# Design review: a minibinder against a mannose-specific PTS component

The target was the mannose-specific EIIBCA component of a phosphotransferase system (PTS) from Chlamydiota, and the sequence used may represent a single domain of it. Systems of this kind couple bacterial sugar uptake to phosphorylation.

Target sequence: MLNLLFGKEELMVTISHYLDPKMIIFLNGKSRDDVIKSLVDTLVKERKVDHNESLFDAIIEREKIVTTGIGMGVAIPHAKLQEYDDFFIAVGILDKGVDWDALDNNPVRLVFLIGGPDDKQTEYLQILSSLTLALKDEERRKKILNAKSPEEVVKLFEGF

Starting sequence of the 63-residue minibinder: PSELERTIVKSIGMARNLAYNGEIEASAGLSDIIDEVIRISDELSEAAKRKYLGMVERVRRLL

In silico complex, binder last:
């Protein structure tokens, strides 16, 4: 058996390690760009990034290429910038659906904003793959939407 | 293969399994993410990019 051909454990990351309760925000949903702005502003406020202009612009420019609304009420706005050393996630839990031009044409209520370095493509793909697997579960999505606190949200990603 | 290449192949497998299990939206979303990573990579040769993009396209045909 070719045990070196498939190192599956090496492809997964623990999503909960990237989640900071201070970066899990319950938001009033107005527009896609407003939600992205709110999340980026919170990253600056909580000192996860130095200033918001470059990250916000990069995410908006990435969004113009193809929607990050992957369906199921979920969006994953993201950008990678040379200035970052580590990946970070900000989570927006929206009080109502927001138009994101999503693949399934449904409004978005869960936003996972991801930023990080532009030279760690493996870790980037591992984060997004693991997040997609966690979020395909309808029960987990419902529990996130009904969570009473950011800490409760982080707990829903245990094992991921 | 490099660590990136192994991760790409595993992620394509995840997208394929999602499609087979009827998780159509998750499969499509993951396939788009993998496509992006392949296209922007500085590590992959053009031949490797064509190979992996072909594999992603085969998954998309299941959707």
């Amino acid at each position: 058996m070719l045990n070196l051909l498939f190192g599956k454990e090496e492809l997964m990351v623990t999503i909960s390690h990237y989640l900071d309760p201070k970066m899990i925000i319950f938001l009033n949903g107005k527009s896609r760009d407003d939600v992205i702005k709110s999340l980026v502003d919170t990253l600056v406020k909580e000192r996860k990034v130095d200033h918001n202009e470059s990250l916000f612009d990069a995410i908006i420019e990435r969004e113009k290429i193809v929607t990050t609304g992957i369906g199921m009420g979920v969006a994953i706005p993201h950008a990678k910038l040379q200035e970052y050393d580590d990946f970070f996630i900000a989570v927006g839990i929206l009080d109502k659906g927001v138009d994101w031009d999503a693949l399934d044409n449904n409004p978005v209520r869960l936003v996972f904003l991801i930023g990080g370095p532009d030279d760690k493509q493996t870790e980037y793909l591992q984060i997004l793959s693991s997040l997609t697997l966690a979020l395909k579960d309808e029960e987990r999505r419902k529990k996130i939407l009904n969570a009473k606190s950011p800490e409760e949200v982080v707990k829903l990603f245990e094992g991921f | 293969p490099s660590e990136l290449e192994r991760t790409i192949v595993k992620s394509i497998g995840m997208a394929r399994n999602l499609a087979y299990n009827g998780e159509i939206e998750a499969s499509a979303g993951l396939s788009d993410i993998i496509d992006e990573v392949i296209r922007i990579s500085d590590e992959l040769s053009e031949a490797a990019k064509r190979k992996y993009l072909g594999m992603v396209e085969r998954v998309r045909r299941l959707l």

The site centred on a helical stretch of the target running from Q121 to K136. Around it lay the target's H78 and K80 on a strand, R62 on another helix, loop residues including I70, M72, I76, L103 and D104, and the segment from E9 to M12. The binder met this surface with its first two helices and the loop between them.

Every structure and every change in binding described here came from a computational model, and none was measured. Each round mutated the best design so far, called the parent, and was judged against it.

## Helix 2 at positions 34 to 37

Round 1 tested E36I, and the predicted interaction lost a great deal of strength against the parent. The binder's E36 had rested against target R62, forming a salt bridge with it and a hydrogen bond to target H78. Isoleucine can form neither bond, and the variant could not be placed reliably on the target. This polar patch probably needed a charged or hydrogen-bonding partner.

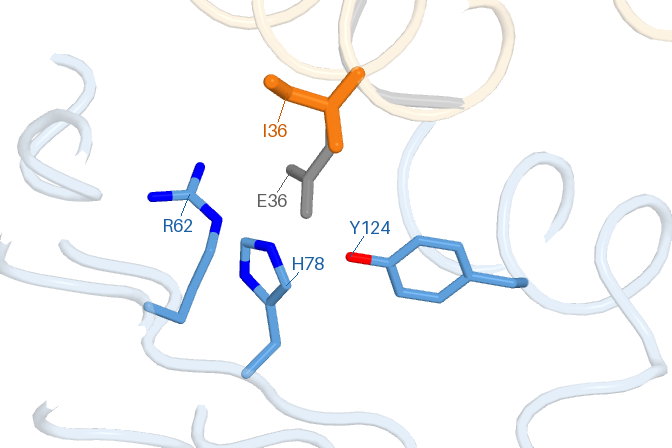
E36I near target R62, H78 and Y124, with the variant laid onto the parent's pose; the old side chain is gray, the new one orange and the target's residues blue. Throughout, dashed lines are the polar contacts of just the one model drawn; the discussion ignores those that don't recur across predictions.

Round 2 combined I34L and V37W, and predicted affinity was far lower than the parent's. The binder's I34 had only grazed target L125, while its V37 sat against target Y124 and L125. The model found no dependable binding arrangement for the variant. Tryptophan may have been too large for the space valine occupied, although the two mutations were not separated.

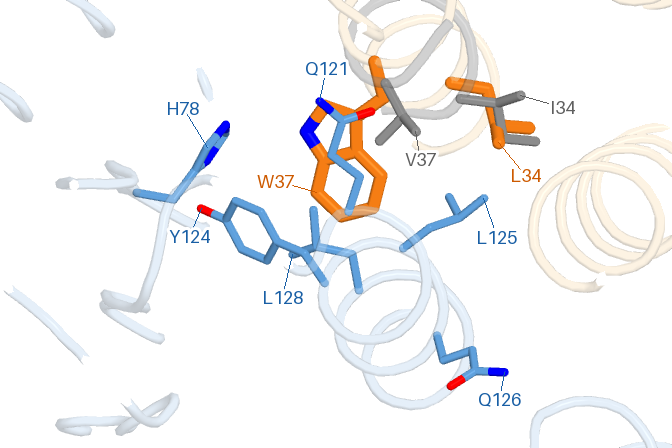
V37W and I34L beside target residues including Y124, L125 and L128.

## Positions 4 and 40, around target Q121

In round 3, the predicted binding outlook for L4V was strongly negative. The binder's L4, near the start of helix 1, had leaned on target Q121, and with valine there the placement of the whole binder became uncertain. Valine is shorter than leucine and less suited to a helix, so either reach or helix stability may have suffered.

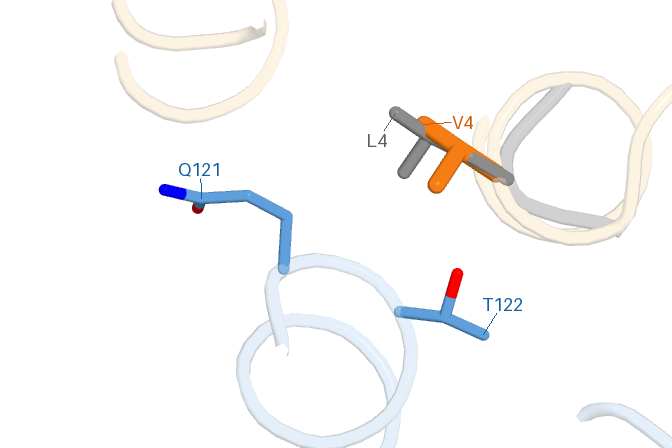
L4V near target Q121 and T122, with the variant laid onto the parent's pose.

In round 4, I40D left the design a stronger predicted binder. At the end of helix 2, isoleucine had lain against target Q121, whereas aspartate formed a salt bridge with target K80. The binder's E36 also gained a hydrogen bond to target Y124. An acid appeared to suit this edge of the site because it paired with a nearby positive charge. The I40D variant became the parent.

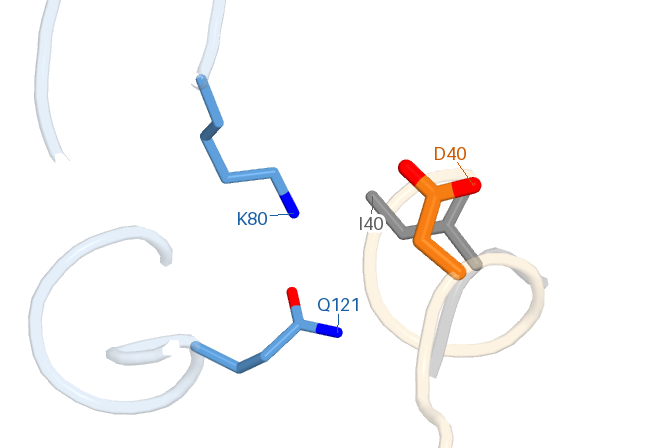
I40D shown with target K80 and Q121.

Round 5 introduced D40L, and the modelled interaction lost strength against the new parent. Leucine gave up the salt bridge with target K80 and only brushed target Q121. The hydrogen bond from binder E36 to target Y124 also disappeared. Both isoleucine and leucine had now ranked below aspartate, suggesting that charge was worth more here than hydrophobic bulk.

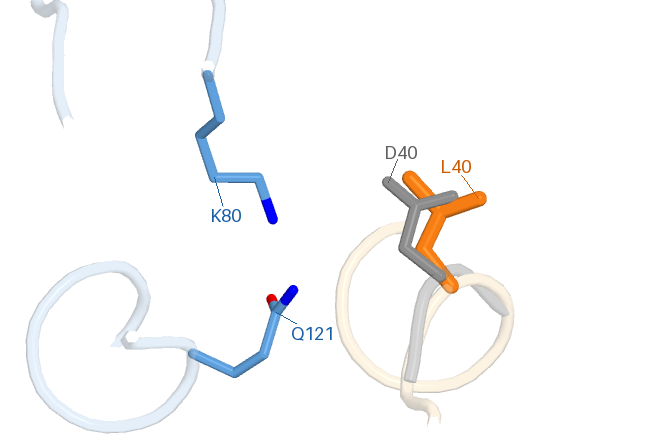
D40L shown with target K80 and Q121.

## The start of helix 1

Round 6 tested L4Q, and computed affinity was lower than the parent's. In this parent, binder L4 lay against target Q121 and T122 and made a backbone hydrogen bond with the latter. Glutamine kept only marginal contact with either. It is long enough to reach them, so the loss pointed to leucine's shape or nonpolar character.

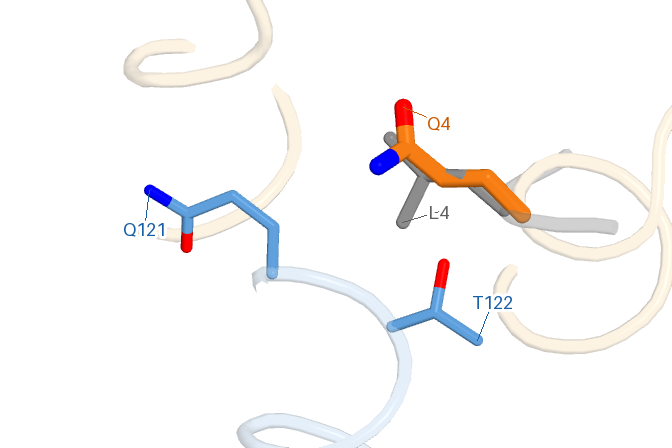
L4Q beside target Q121 and T122.

Round 7 paired E3H with R6F, and the predicted binding outlook was negative. The binder's E3 had sat against target T122, which histidine hardly reached. Its R6 had made a glancing contact with target L11, and phenylalanine found no consistent partner. Both mutations replaced a charged side chain with a ring that gained no packing, and either could have caused the decline.

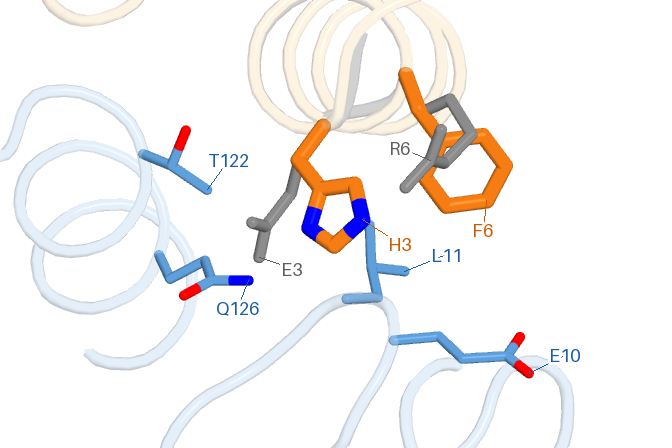
E3H and R6F with target E10, L11, T122 and Q126.

In round 8, L4S and K10N together left the design a much weaker predicted binder. Serine retained only a light touch on target T122. The binder's K10 had formed a salt bridge with target E10 and lain along target L11, but the shorter, neutral asparagine merely skimmed that glutamate. Binder E36 also lost its hydrogen bond to target Y124. Shortening both side chains plausibly loosened helix 1, with the share due to each unknown.

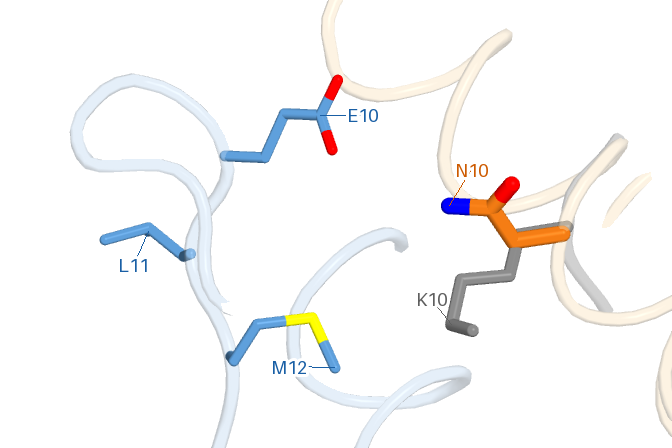
K10N near target E10, L11 and M12.

## Both helices and the loop after helix 2

Round 9 combined T7M and E36I, and the predicted interaction weakened sharply against the parent. The binder's T7 had nestled against target T122 and L125, while its E36 engaged target R62, H78 and Y124. No trustworthy placement emerged for the variant. E36I alone had done similar damage in round 1, so this result said little about methionine at position 7.

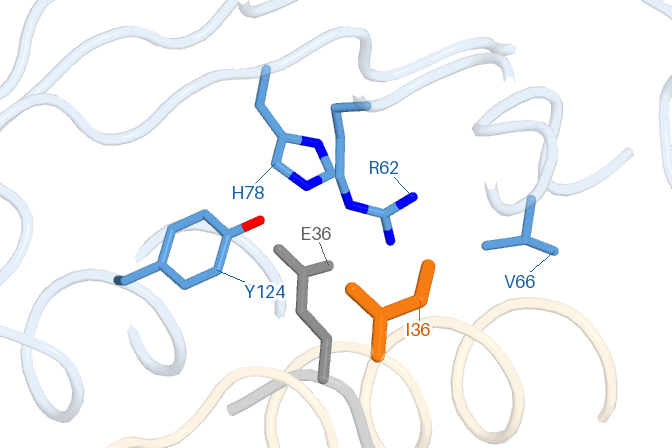
E36I among target R62, V66, H78 and Y124.

Round 10 tested D42T, and expected affinity was similar to the parent's. Binder position 42 lay in the loop after helix 2, where neither aspartate nor threonine held a lasting contact with the target. That probably explained the tolerance. The mutation was not carried forward.

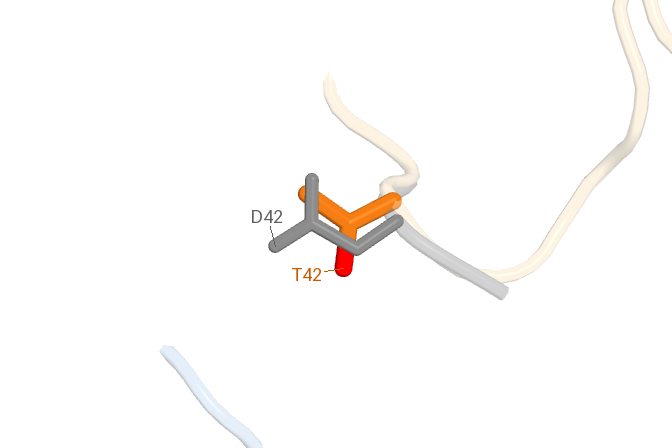
D42T, with no target residue close enough to be drawn.

In round 11, the computed binding outlook for V37L was strongly negative. Valine had contacted target Y124 and L125, and leucine kept only the latter. Binder L4 also lost its packing against target T122, binder E36 its hydrogen bond to target Y124, and binder D40 its salt bridge with target K80. Such widespread losses from a slightly larger side chain suggested a tight fit at position 37, consistent with round 2.

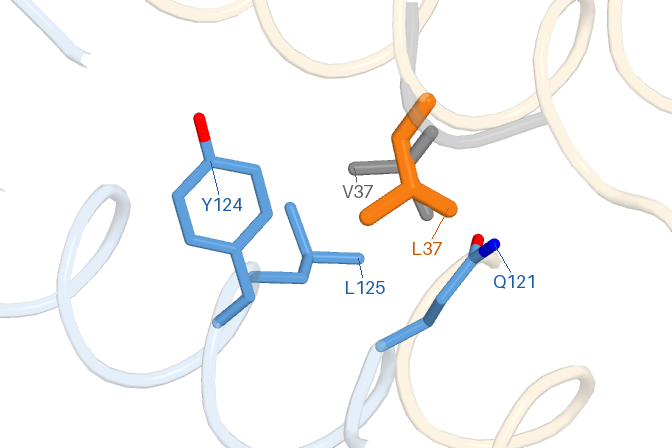
V37L beside target Q121, Y124 and L125.

In round 12, S11W with D40Q left the design a far weaker binder in the model. The binder's S11, on helix 1, had fitted against target L125 and hydrogen-bonded to target S129, while its D40 paired with target K80. The variant had no reliable docking position. Tryptophan probably crowded the target helix, and glutamine lacked the charge for a salt bridge, but neither mutation was tested alone.

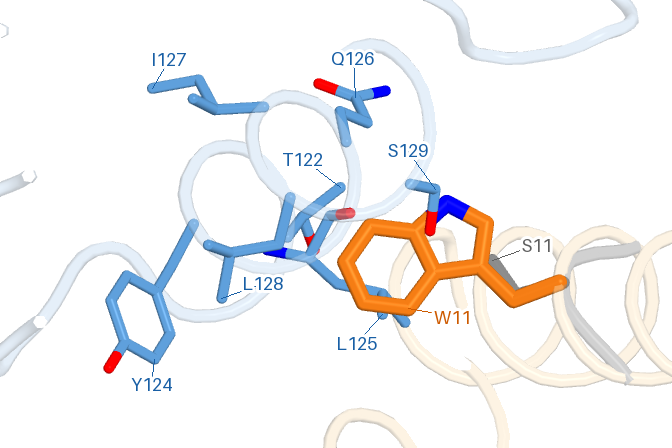
S11W near target residues including L125, Q126 and S129, with the variant laid onto the parent's pose.

Round 13 applied L4V to the parent carrying D40, and the predicted interaction lost much of its strength. Valine made only faint contact with target Q121 and T122, without leucine's packing or the backbone hydrogen bond. Taken with rounds 3 and 6, this suggested that binder position 4 needed both reach and a nonpolar surface.

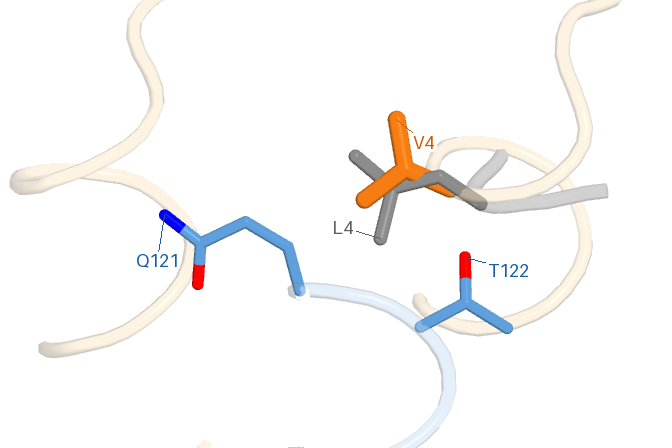
L4V beside target Q121 and T122.

## The central face at positions 7, 33 and 36

Round 14 introduced I33F, and predicted affinity was far higher than the parent's. Isoleucine, in the middle of helix 2, had contacted target I76 and L128. Phenylalanine kept both and extended to target I70 and H78, while binder E25 gained contact with target G71. The broad ring appeared to fill a largely hydrophobic recess that isoleucine had only partly occupied. I33F joined I40D in the parent.

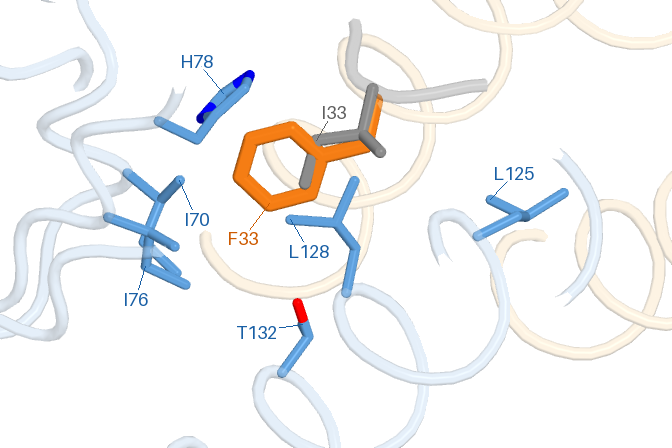
I33F among target residues including I70, I76, H78 and L128.

In round 15, the modelled binding outlook for T7Y was strongly negative. Threonine had sat against target T122 and L125, but with tyrosine the binder shifted and the ring only grazed target I70. Binder S11 lost its contact with target L125 and its hydrogen bond to target S129, and binder M14 left target M12. The likely cause was a lack of room for a ring between helix 1 and the target helix.

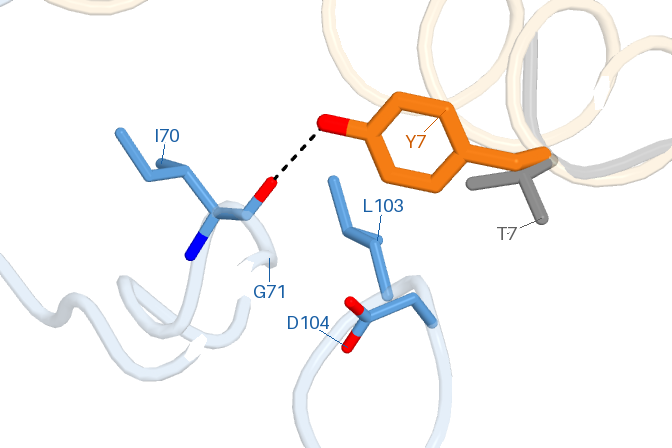
T7Y near target I70, G71, L103 and D104, with the parent binder laid onto the new pose.

In round 16, F33I and E36F left the design a much weaker predicted binder. The variant could not be positioned with confidence. F33I removed the ring that had reached target I70 and H78, and E36F removed the acid that had paired with target R62. This sequence differed from the round 4 design only by E36F, so its uncertain placement suggested that phenylalanine, like isoleucine, was a poor match for the polar patch.

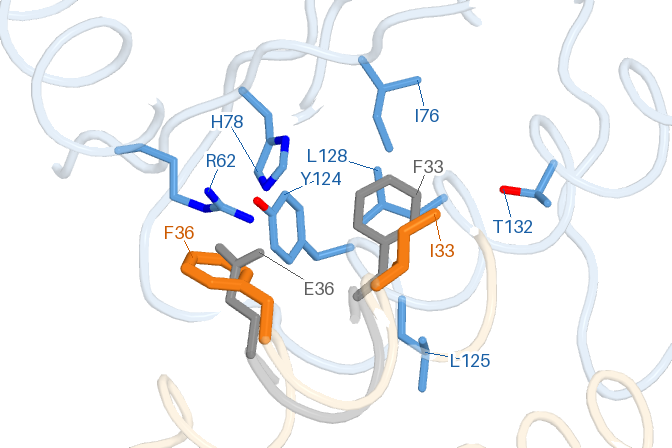
F33I and E36F with target residues including R62, I76, H78 and L128.

## Either side of the loop between helices 1 and 2

Round 17 combined L18M and E25Y, and the predicted interaction gained strength over the parent. On helix 1, methionine kept leucine's contacts with target L133 and K136 and added target T132. On helix 2, glutamate had touched target G71, M72 and D104, placing its negative charge close to that of the aspartate. Tyrosine lay against target L103 and D104 instead.

Elsewhere, binder I8 gained contact with target L125, binder K10 reached target M12, and binder E23 formed a salt bridge with target K136. Relief of charge repulsion and broader packing were both plausible contributors, though neither mutation could be credited alone. Both were kept.

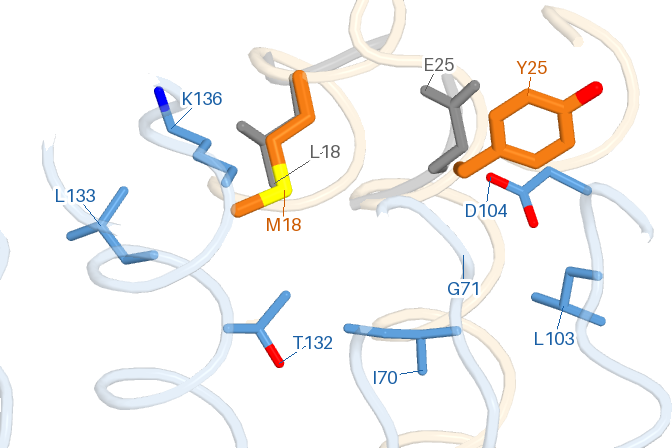
E25Y and L18M with target residues including L103, D104, T132, L133 and K136.

## The interface as a whole

The best design was the round 17 variant, carrying L18M, E25Y, I33F and I40D. It was predicted to bind far better than the starting design, and its interface was modelled with confidence.

Best design sequence: PSELERTIVKSIGMARNMAYNGEIYASAGLSDFIDEVIRDSDELSEAAKRKYLGMVERVRRLL

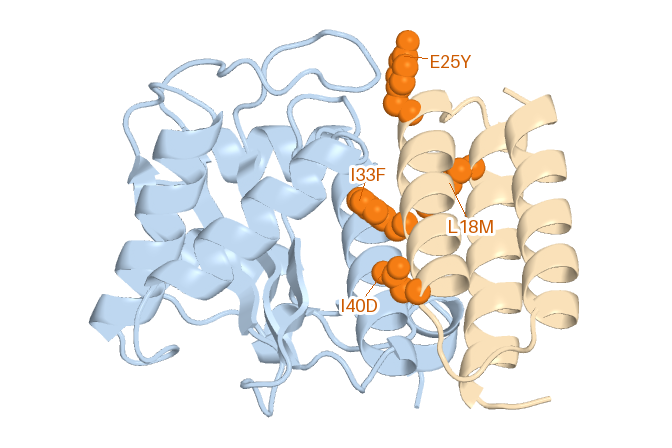
The whole final complex, with the target pale blue, the binder pale orange and the side chains that differ from the start as orange spheres.

The predictions favored an aromatic ring at binder position 33, against target I70, I76, H78 and L128. Around target L125 they favored compact side chains, namely the binder's T7, S11 and V37, with the serine also hydrogen-bonding to target S129. Every variant that enlarged one of these ranked far lower, although position 11 was changed only alongside another mutation. At binder position 4, beside target Q121, leucine was preferred to the shorter or more polar residues tried.

At the edges, the predictions favored complementary charge. Binder position 36 was best served by glutamate facing target R62 and H78. Position 40 did best with aspartate, although its salt bridge with target K80 was not among the contacts modelled for the best design. Binder M18 and Y25 were favored as a pair, covering target T132, L133 and K136 and setting an uncharged ring beside target L103 and D104.

The changes to avoid, on these predictions, were added bulk around target L125, hydrophobic replacements for the binder's acids at 36 and 40, and loss of packing at the start of helix 1. Less certainly, they also argued against placing an acid next to target D104.